A binder at this site on Immediate-early protein 2, from Actinomycetes, faces a chemically mixed surface. Its strands and loops set charged side chains among nonpolar ones, and any polar group that loses its water on burial needs a new partner.

The target, possibly a single domain of the protein: MSAFRIDRTSPLSADEVWRRLTDWPAHAHQVPLTRISVLTPGPTRTGTVFVARTGLGRAAFDDPMEVVRWQPPAPGVPGLCRLAKRGRAITGWAEIHVREAAGGTLVRWEEELRIGLLPRPLAPLTERAGRVVFGRAVDRLLRH

The starting antibody Fv: VH: QITLKESGPTLVKPTQTLTLTCTFSGFSLSEPSVAVSWIRQPPGKALEWLASINNKLPPSYNPSLKSRLTVTKDTSKNQVVLTMTNMDPVDTATYYCARSEMFTVYYWGQGTLVTVSS VL: DIQMTQSPSSLSTSVGDRVTITCRASQDIDKYLAWYQQKPGKAPKLLIYDATNLQSGVASRFSGSGSGTDFTFTISSLQPEDVATYFCQQAYNPHPTFGQGTKLEIK

Folding the sequences together gives this model.
């Protein structure tokens, strides 16, 4: 199991941060060779399923995710989204926390994942890689 | 090693302005989601949060004390300054500066007792 | 402001006993709760963050549970060095508030 946490602050409102971080297709633009398809109709809700496909042709793999908790931010209420990874190649979960602060918004992205065939001694490297890749993605999504 | 230290007067007369300086090491306010907080504890009583300041957002203040508080920072010197106006004997307390992340306090200074009396 | 109410206000028990302290928030604060230990004349020390996570360097006999409004702090087997006052703190919004404290003594 690899686990990482990304904490950021933003001058954007909680609603705007939430909109950007939960725009699932927009995440694909931040990760090389990645496409994201939302498989369920309508706006994001509990039960929404989307798939991140990374790679080229037959060397691609899928990371299907289901929204298992969906709580958009509101005055005095933090935004909270939990994703369950439903594939075989990558298992685990992700959580997005969006909280109001004076003059802005606090963001926490937590993730725990296991890559199926990856030996346990390599977990610290995947944690570092995840922290860098998703940290950069969050920074780009919140750019104003 | 993360350390924080409060400095300033230990005795203040009523109506005077208190100025406390927090000098810290082992981290910088330029780090994401790091804040310095001021928290006080009257003798034998509960902790009370006063203010917090981070790299990018405006300072936040305890609403009941907001008109009396100002927090400023000098990131290059690793310092944060608390100013509290119109001191009263009920403000007698140990004042802590602290490193906070996402409103949780991870590291505390040793604190400084400030007595307000004539 | 979110009010944090601790119970009991004081507790006296024996070395080796299991200690339980509760903290109730006046509204749902999800998992955004911390527990601190404060020994006489000392600054508080963080024990538990996010309701259940043990801070680095903290002994494994300390634990936390709960979410929403009701939280529990437990010492599985009380040690002499655990004599202190324990505080909960909500970290839910930009105005953190603390419980009044629970004074723990050995009888």
């Amino acid at each position: 199991m690899s686990a990482f946490r990304i904490d950021r602050t933003s001058p954007l409102s909680a609603d705007e941060v939430w909109r950007r971080l939960t725009d699932w297709p927009a995440h694909a633009h931040q990760v090389p060779l990645t496409r994201i398809s939302v498989l369920t109709p309508g706006p994001t809700r509990t039960g929404t399923v989307f798939v991140a496909r990374t790679g080229l042709g037959r060397a691609a793999f899928d990371d299907p995710m289901e929204v298992v908790r969906w709580q958009p931010p509101a005055p005095g209420v933090p935004g909270l989204c939990r994703l369950a990874k439903r594939g075989r190649a990558i298992t685990g979960w992700a959580e997005i926390h969006v909280r109001e602060a004076a003059g802005g918004t606090l963001v926490r992205w937590e993730e725990e994942l296991r890559i199926g065939l990856l030996p346990r001694p390599l977990a610290p490297l995947t944690e570092r890689a995840g922290r860098v890749v998703f940290g950069r993605a969050v920074d780009r999504l919140l750019r104003h | 090693q993360i350390t924080l230290k409060e400095s300033g007067p230990t005795l203040v007369k009523p109506t005077q302005t208190l100025t406390l300086t927090c000098t810290f090491s082992g981290f910088s306010l330029s780090e994401p989601s790091v804040a310095v907080s001021w928290i006080r504890q009257p003798p034998g009583k509960a902790l009370e949060w006063l203010a917090s300041i981070n790299n990018k957002l405006p300072p936040s203040y305890n609403p009941s004390l907001k008109s009396r508080l100002t927090v400023t920072k000098d990131t290059s010197k690793n310092q944060v300054v608390l100013t509290m106006t119109n001191m009263d004997p009920v403000d007698t307390a140990t004042y802590y500066c602290a490193r906070s992340e996402m409103f949780t306090v991870y590291y505390w200074g040793q604190g400084t007792l400030v007595t307000v009396s004539s | 402001d979110i009010q944090m109410t601790q119970s009991p206000s004081s507790l006296s028990t024996s070395v080796g006993d299991r200690v339980t302290i509760t903290c109730r928030a006046s509204q749902d604060i999800d998992k955004y709760l911390a527990w601190y230990q404060q020994k006489p004349g000392k600054a508080p020390k963080l024990l538990i963050y996010d309701a259940t996570n043990l801070q680095s360097g903290v002994a494994s006999r300390f634990s936390g549970s709960g979410s929403g409004t009701d939280f529990t702090f437990t010492i599985s087997s009380l040690q002499p060095e655990d004599v202190a006052t324990y505080f909960c703190q909500q970290a839910y919004n930009p105005h953190p508030t603390f419980g009044q404290g629970t004074k723990l003594e050995i009888k």

Structures and binding outcomes alike are computed predictions, with no experiment behind them. Numbering runs sequentially along each chain and follows no antibody scheme. Each mutant is compared with its parent, the best design so far.

## Heavy-chain 58

Could P to D at heavy-chain position 58, in CDR-H2, cost the binder some grip? No, the predicted grip tightens greatly.

Proline rests against target G103. Aspartate also touches target A102 and forms a backbone-to-backbone hydrogen bond with it. Proline lacks an amide hydrogen and restricts its loop, so removing it may matter more than adding charge. Elsewhere, heavy-chain L57 reaches target L106, and heavy-chain E101 gains a salt bridge to target R108. This mutant becomes the parent.

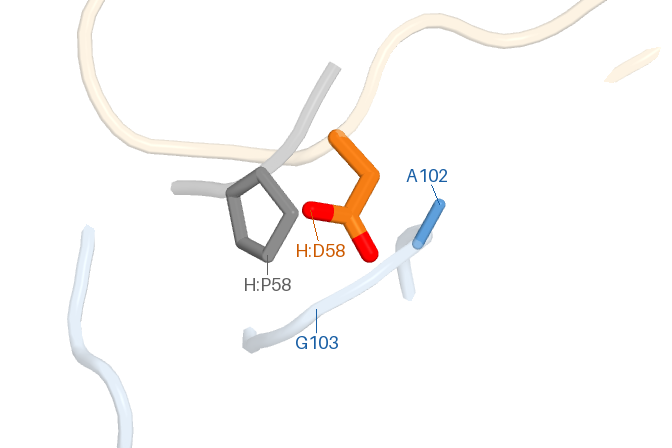
Heavy-chain P to D at position 58, with the old side chain gray, the new one orange, and target A102 and G103 blue. Throughout, dashed lines are the polar contacts of just the one model drawn; the text goes by what most predictions agree on, which may be fewer bonds.

## Light-chain 92

How does Y to L at light-chain position 92, in CDR-L3, stack up against the parent? It falls behind in predicted binding.

Leucine keeps tyrosine's contact with target P78 but loses the backbone hydrogen bond to target R99. The bond between heavy-chain D58 and target A102 also disappears, suggesting that the ring helps seat the whole binder.

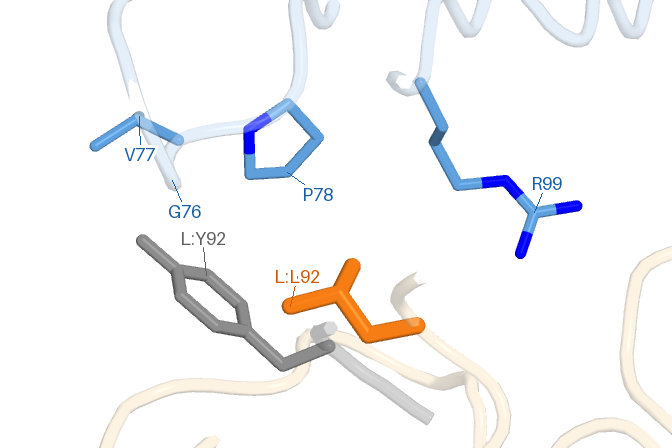
Light-chain Y to L at position 92, beside target G76, V77, P78 and R99.

## Heavy-chain 54

What happens to affinity with N to Y at heavy-chain position 54, in CDR-H2? Predicted affinity holds steady.

Asparagine has no consistent partner, whereas tyrosine reaches target L106, and heavy-chain P32 settles against target D7 and R8. The added contact brings no evident benefit, and the parent stays.

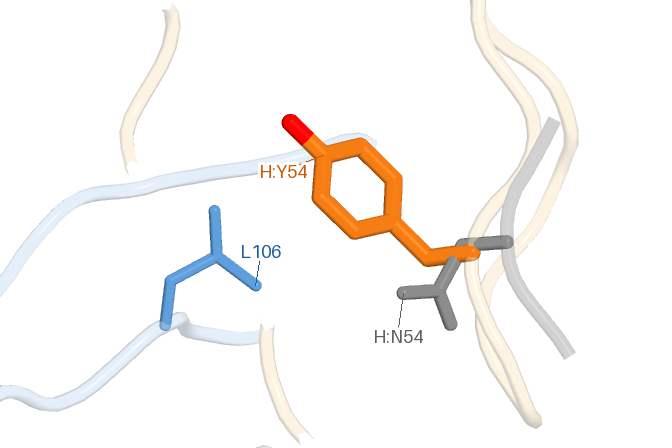
Heavy-chain N to Y at position 54, with target L106.

## Heavy-chain 33

Is it true that S to V at heavy-chain position 33, in CDR-H1, impairs recognition? No, recognition is predicted to improve.

Serine touches target D7 and hydrogen-bonds to the backbone of target R8. Valine keeps the D7 contact, adds target L106 and bonds through its own backbone to target T9. A small, branched hydrocarbon plausibly suits the neighboring leucine while letting the main chain approach. The mutation is carried forward.

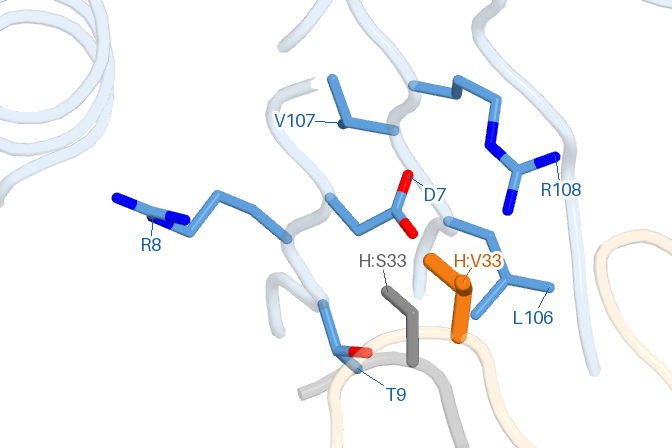
Heavy-chain S to V at position 33, near target D7, R8, T9 and L106.

## Heavy-chain 32 and light-chain 93

Would a mutant with P to H at heavy-chain position 32 and N to W at light-chain position 93 be preferred? No, the parent is predicted to bind better.

In CDR-H1, histidine keeps proline's contact with target R8 but leaves D7. In CDR-L3, tryptophan covers target G76, P78 and R99, where asparagine only grazes the surface. Meanwhile, heavy-chain V33 loses its bond to target T9, and heavy-chain E101 its bridge to target R108. Neither mutation can be blamed alone.

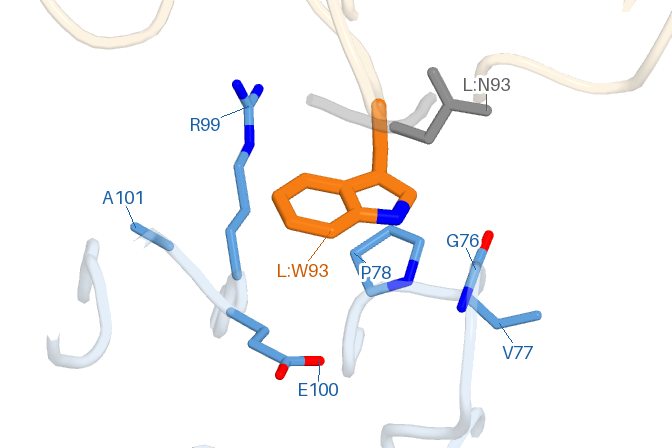
Light-chain N to W at position 93, with target G76, P78 and R99.

## Light-chain 32 and 91

Is binding preserved with Y to L at light-chain position 32 and A to S at light-chain position 91? Predicted binding is preserved and improved.

In CDR-L1, tyrosine lies against target P78, H97 and R99 and hydrogen-bonds to H97. Leucine trades these for target L80, a natural nonpolar partner. In CDR-L3, serine keeps alanine's backbone bond to target R99, while light-chain Y92 gains a hydrogen bond to target Q71. The contacts change more at position 32, but the credit belongs to the pair, and both enter the parent.

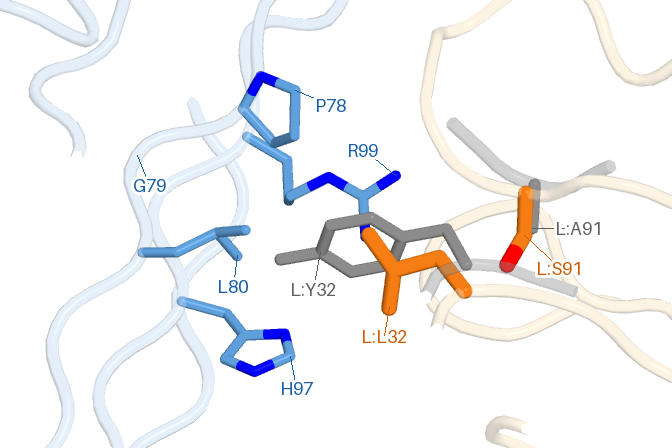
Light-chain Y to L at position 32 and A to S at position 91, near target P78, L80, H97 and R99.

## Light-chain 92

Could Y to K at light-chain position 92 loosen the binder's grip? Yes, the modelled grip loosens sharply.

Lysine retains the contact with target P78 and the backbone bond to target R99, and it bonds to the backbone of target G76. However, tyrosine's links to target Q71 and V77 vanish, as does the salt bridge from light-chain K31 to target E95. A flexible cation seems a poor substitute for a ring with a polar tip.

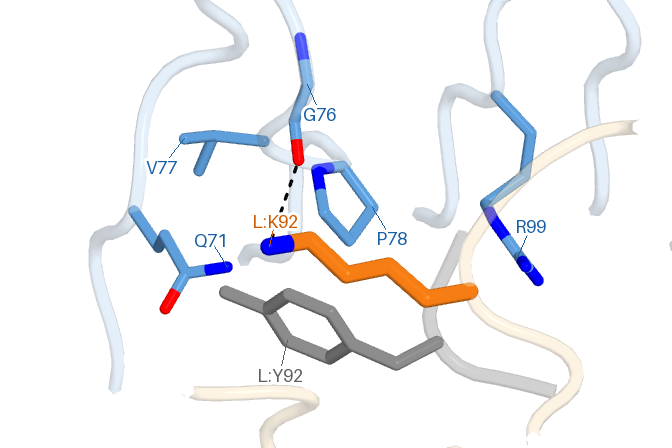
Light-chain Y to K at position 92, beside target Q71, G76, V77, P78 and R99.

## Light-chain 52

How does T to S at light-chain position 52 compare with the parent? Predicted binding is roughly level.

Neither residue makes lasting contact with the target from this CDR-L2 position, so the lost methyl group probably matters little. Threonine stays.

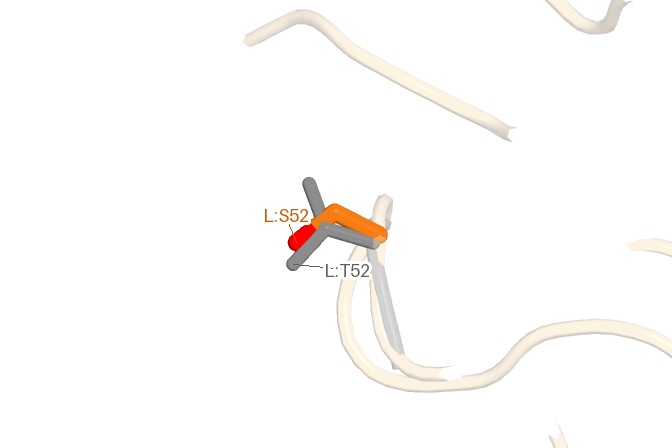
Light-chain T to S at position 52, with no target residue close enough to draw.

## Heavy-chain 33 and light-chain 92

What happens to affinity with V to Y at heavy-chain position 33 and Y to W at light-chain position 92? Predicted affinity falls steeply.

The new heavy-chain tyrosine touches target D7 but gives up valine's hold on L106 and T9. Tryptophan lies against target P78 and L80, without the hydrogen bonds to target Q71 and R99. Both larger residues may displace their loops, though their effects cannot be separated here.

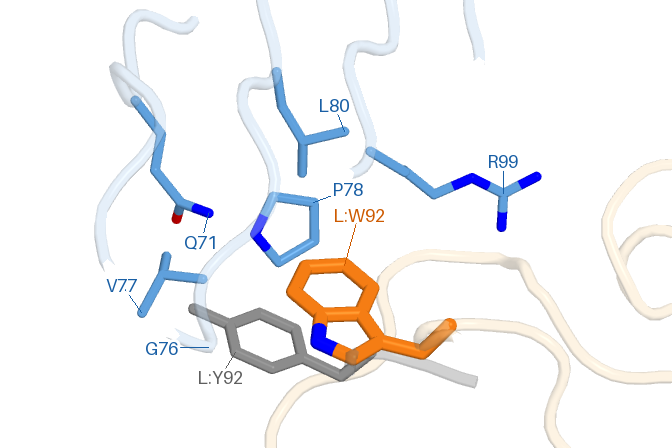
Light-chain Y to W at position 92, near target Q71, P78, L80 and R99.

## Heavy-chain 33 and light-chain 93

Is it true that V to Y at heavy-chain position 33, with N to Q at light-chain position 93, impairs recognition? Yes, recognition is predicted to suffer.

Glutamine turns asparagine's glancing contact into a hydrogen bond with the backbone of target G76, but tyrosine again loses target L106 and T9. The repeated loss casts suspicion on bulk at position 33, although that mutation is never tested alone.

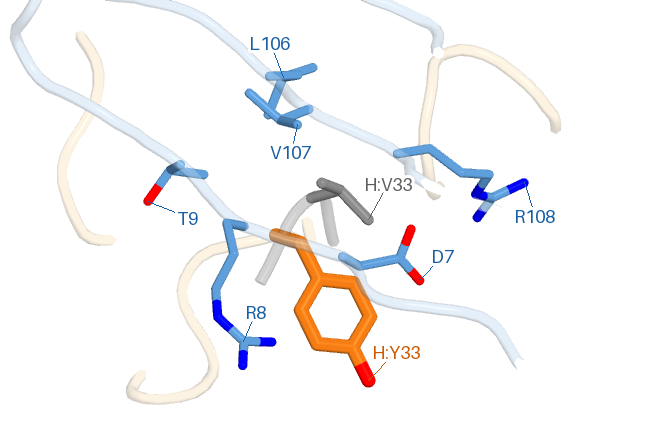
Heavy-chain V to Y at position 33, with target D7, T9 and L106.

## Light-chain 55

Would Q to H at light-chain position 55 be preferred for engaging the target? No, neither version is predicted to bind better.

Glutamine and histidine both lack a stable target partner in this part of CDR-L2, which fits the unchanged outcome. The parent is retained.

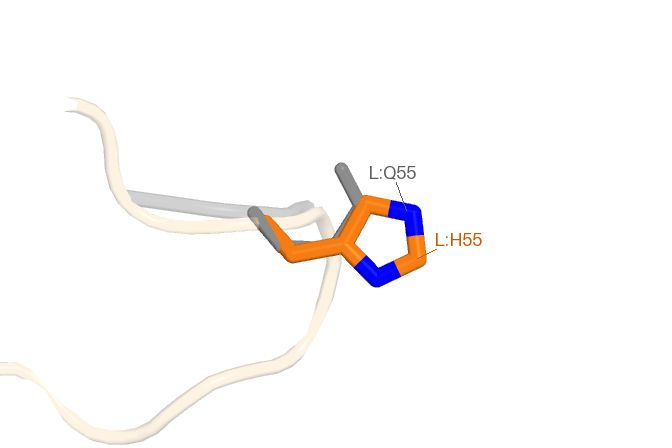
Light-chain Q to H at position 55, with no target residue near enough to show.

## Heavy-chain 57 and 58

Is binding preserved with L to F at heavy-chain position 57 and D to E at heavy-chain position 58? Yes, modelled binding is essentially preserved.

Phenylalanine keeps leucine's contacts with target T9, G104 and L106 and spreads across target A101 to G103. Glutamate maintains the backbone bond to target A102 but no longer nestles against it. Heavy-chain V33 loses its bond to target T9, so gains and losses may cancel. Neither mutation is kept.

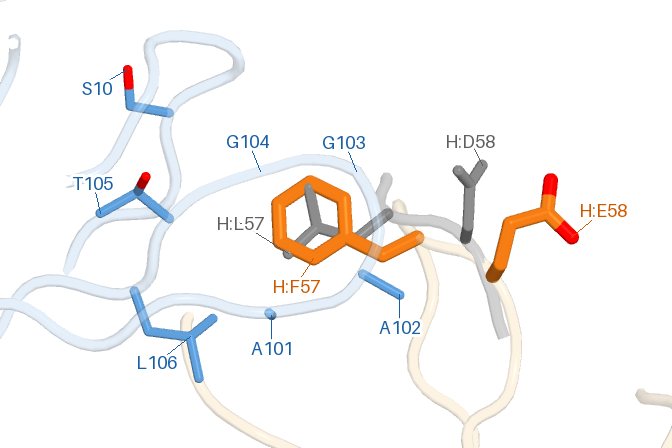
Heavy-chain L to F at position 57 and D to E at position 58, beside target A101 through L106.

## Light-chain 93

Could N to H at light-chain position 93 cost some grip? No, the predicted grip stays as before.

Asparagine skims target G76 and R99, while histidine sits more fully against G76. Covering a glycine apparently adds little, and the parent keeps asparagine.

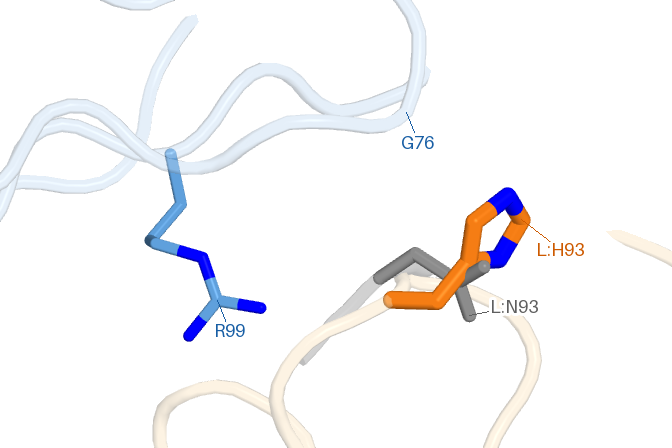
Light-chain N to H at position 93, with target G76 and R99.

## Light-chain 32

How does L to N at light-chain position 32 stack up against the parent? It lands far behind in predicted binding.

Leucine leans on target L80, whereas asparagine merely brushes target R99. Light-chain D30 also leaves L80, and light-chain K31 loses its salt bridge to target E95. Since leucine and asparagine are similar in size, nonpolar character probably helps hold CDR-L1 here.

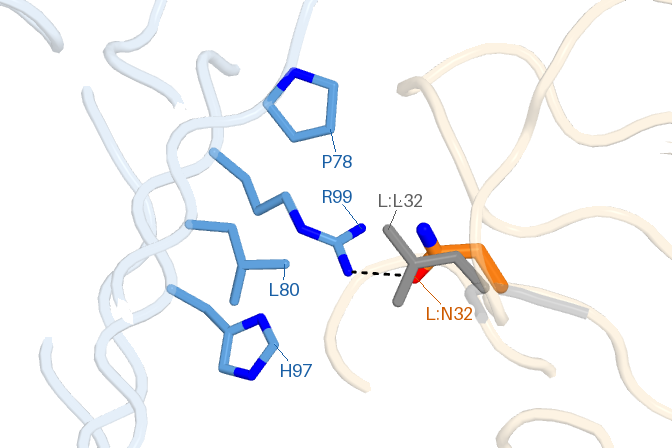
Light-chain L to N at position 32, near target P78, L80, H97 and R99.

## Light-chain 91

What does S to W at light-chain position 91 do to affinity? Computed affinity falls.

Tryptophan keeps the backbone bond to target R99 and presses against that residue too. However, heavy-chain M102 loses R99, heavy-chain F103 leaves target L106 for H97, and heavy-chain V33 loses its bond to target T9. The indole seems to crowd CDR-H3 in a way that alanine and serine do not.

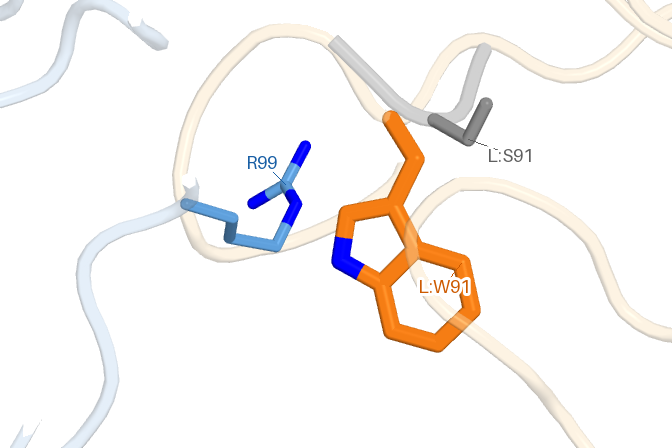
Light-chain S to W at position 91, beside target R99.

## Heavy-chain 103

Is it true that F to L at heavy-chain position 103, in CDR-H3, impairs recognition? Yes, predicted recognition is impaired.

Phenylalanine spans target R99 and L106, but leucine scarcely reaches R99. The bond from heavy-chain V33 to target T9 goes too, along with the contact between light-chain Y92 and target V77. The broad ring likely fills a space that leucine cannot.

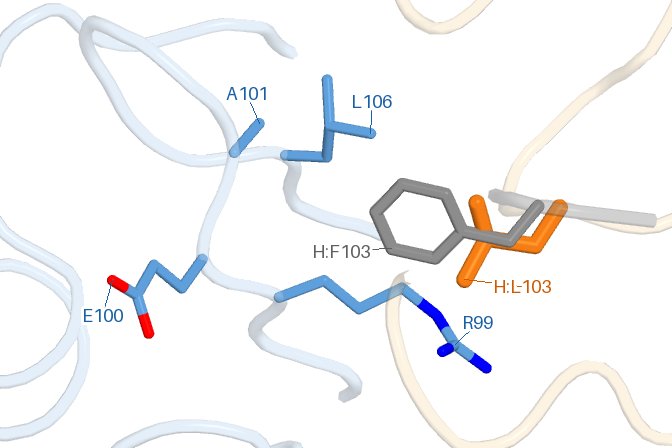
Heavy-chain F to L at position 103, with target R99, E100, A101 and L106.

## Heavy-chain 101 and light-chain 32

Would a mutant with E to N at heavy-chain position 101 and L to E at light-chain position 32 be preferred? No, the parent is predicted to bind far better.

In the parent, E101 of CDR-H3 pairs with target R108 despite the like charge of nearby target D7, and light-chain L32 meets target L80. The mutant cannot be placed reliably on the target, so its contacts are unknown. Removing a salt bridge and putting charge beside a leucine could each contribute.

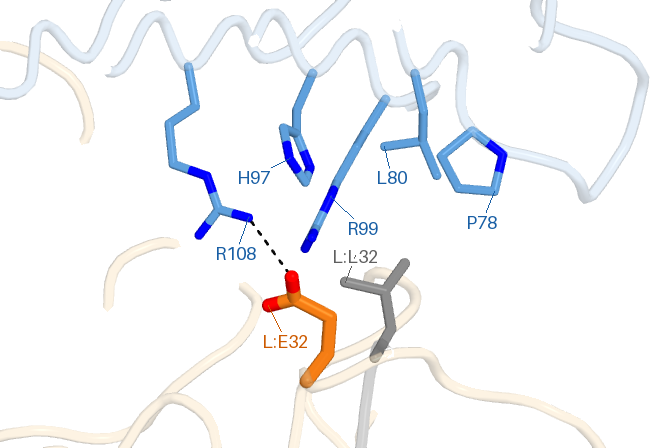
Light-chain L to E at position 32, with target P78, L80, H97, R99 and R108.

## What the predictions favor

The best design carries S to V at heavy-chain position 33, P to D at heavy-chain position 58, Y to L at light-chain position 32 and A to S at light-chain position 91. Its interface is confidently modelled, and its predicted binding is far better than that of the starting design.

Its sequence: VH: QITLKESGPTLVKPTQTLTLTCTFSGFSLSEPVVAVSWIRQPPGKALEWLASINNKLDPSYNPSLKSRLTVTKDTSKNQVVLTMTNMDPVDTATYYCARSEMFTVYYWGQGTLVTVSS VL: DIQMTQSPSSLSTSVGDRVTITCRASQDIDKLLAWYQQKPGKAPKLLIYDATNLQSGVASRFSGSGSGTDFTFTISSLQPEDVATYFCQQSYNPHPTFGQGTKLEIK

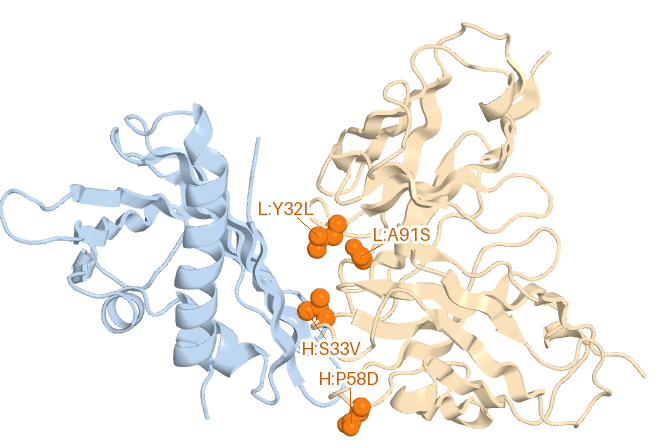
The whole final complex, with the target pale blue, the binder pale orange and side chains that differ from the start as orange spheres.

On the heavy chain, the predictions favor nonpolar cover for target L106, with compact valine at 33 and aromatic phenylalanine at 103, alongside L57 and M102. Position 58 favors a residue whose backbone can pair with target A102, as those of aspartate and glutamate do.

On the light chain, they favor leucine at 32 against target L80, a small residue at 91, and tyrosine at 92, which links target Q71, V77, P78 and R99. Salt bridges accompany this packing, from light-chain D30 and K31 to target R69 and E95 respectively, and from heavy-chain E101 to target R108.

The predictions disfavor proline at heavy-chain 58, a small polar residue at light-chain 32, and the tested replacements for light-chain Y92 and heavy-chain F103. Bulk is best avoided at light-chain 91 and probably at heavy-chain 33, where a larger side chain comes at the expense of backbone bonding to target T9 and contact with target L106.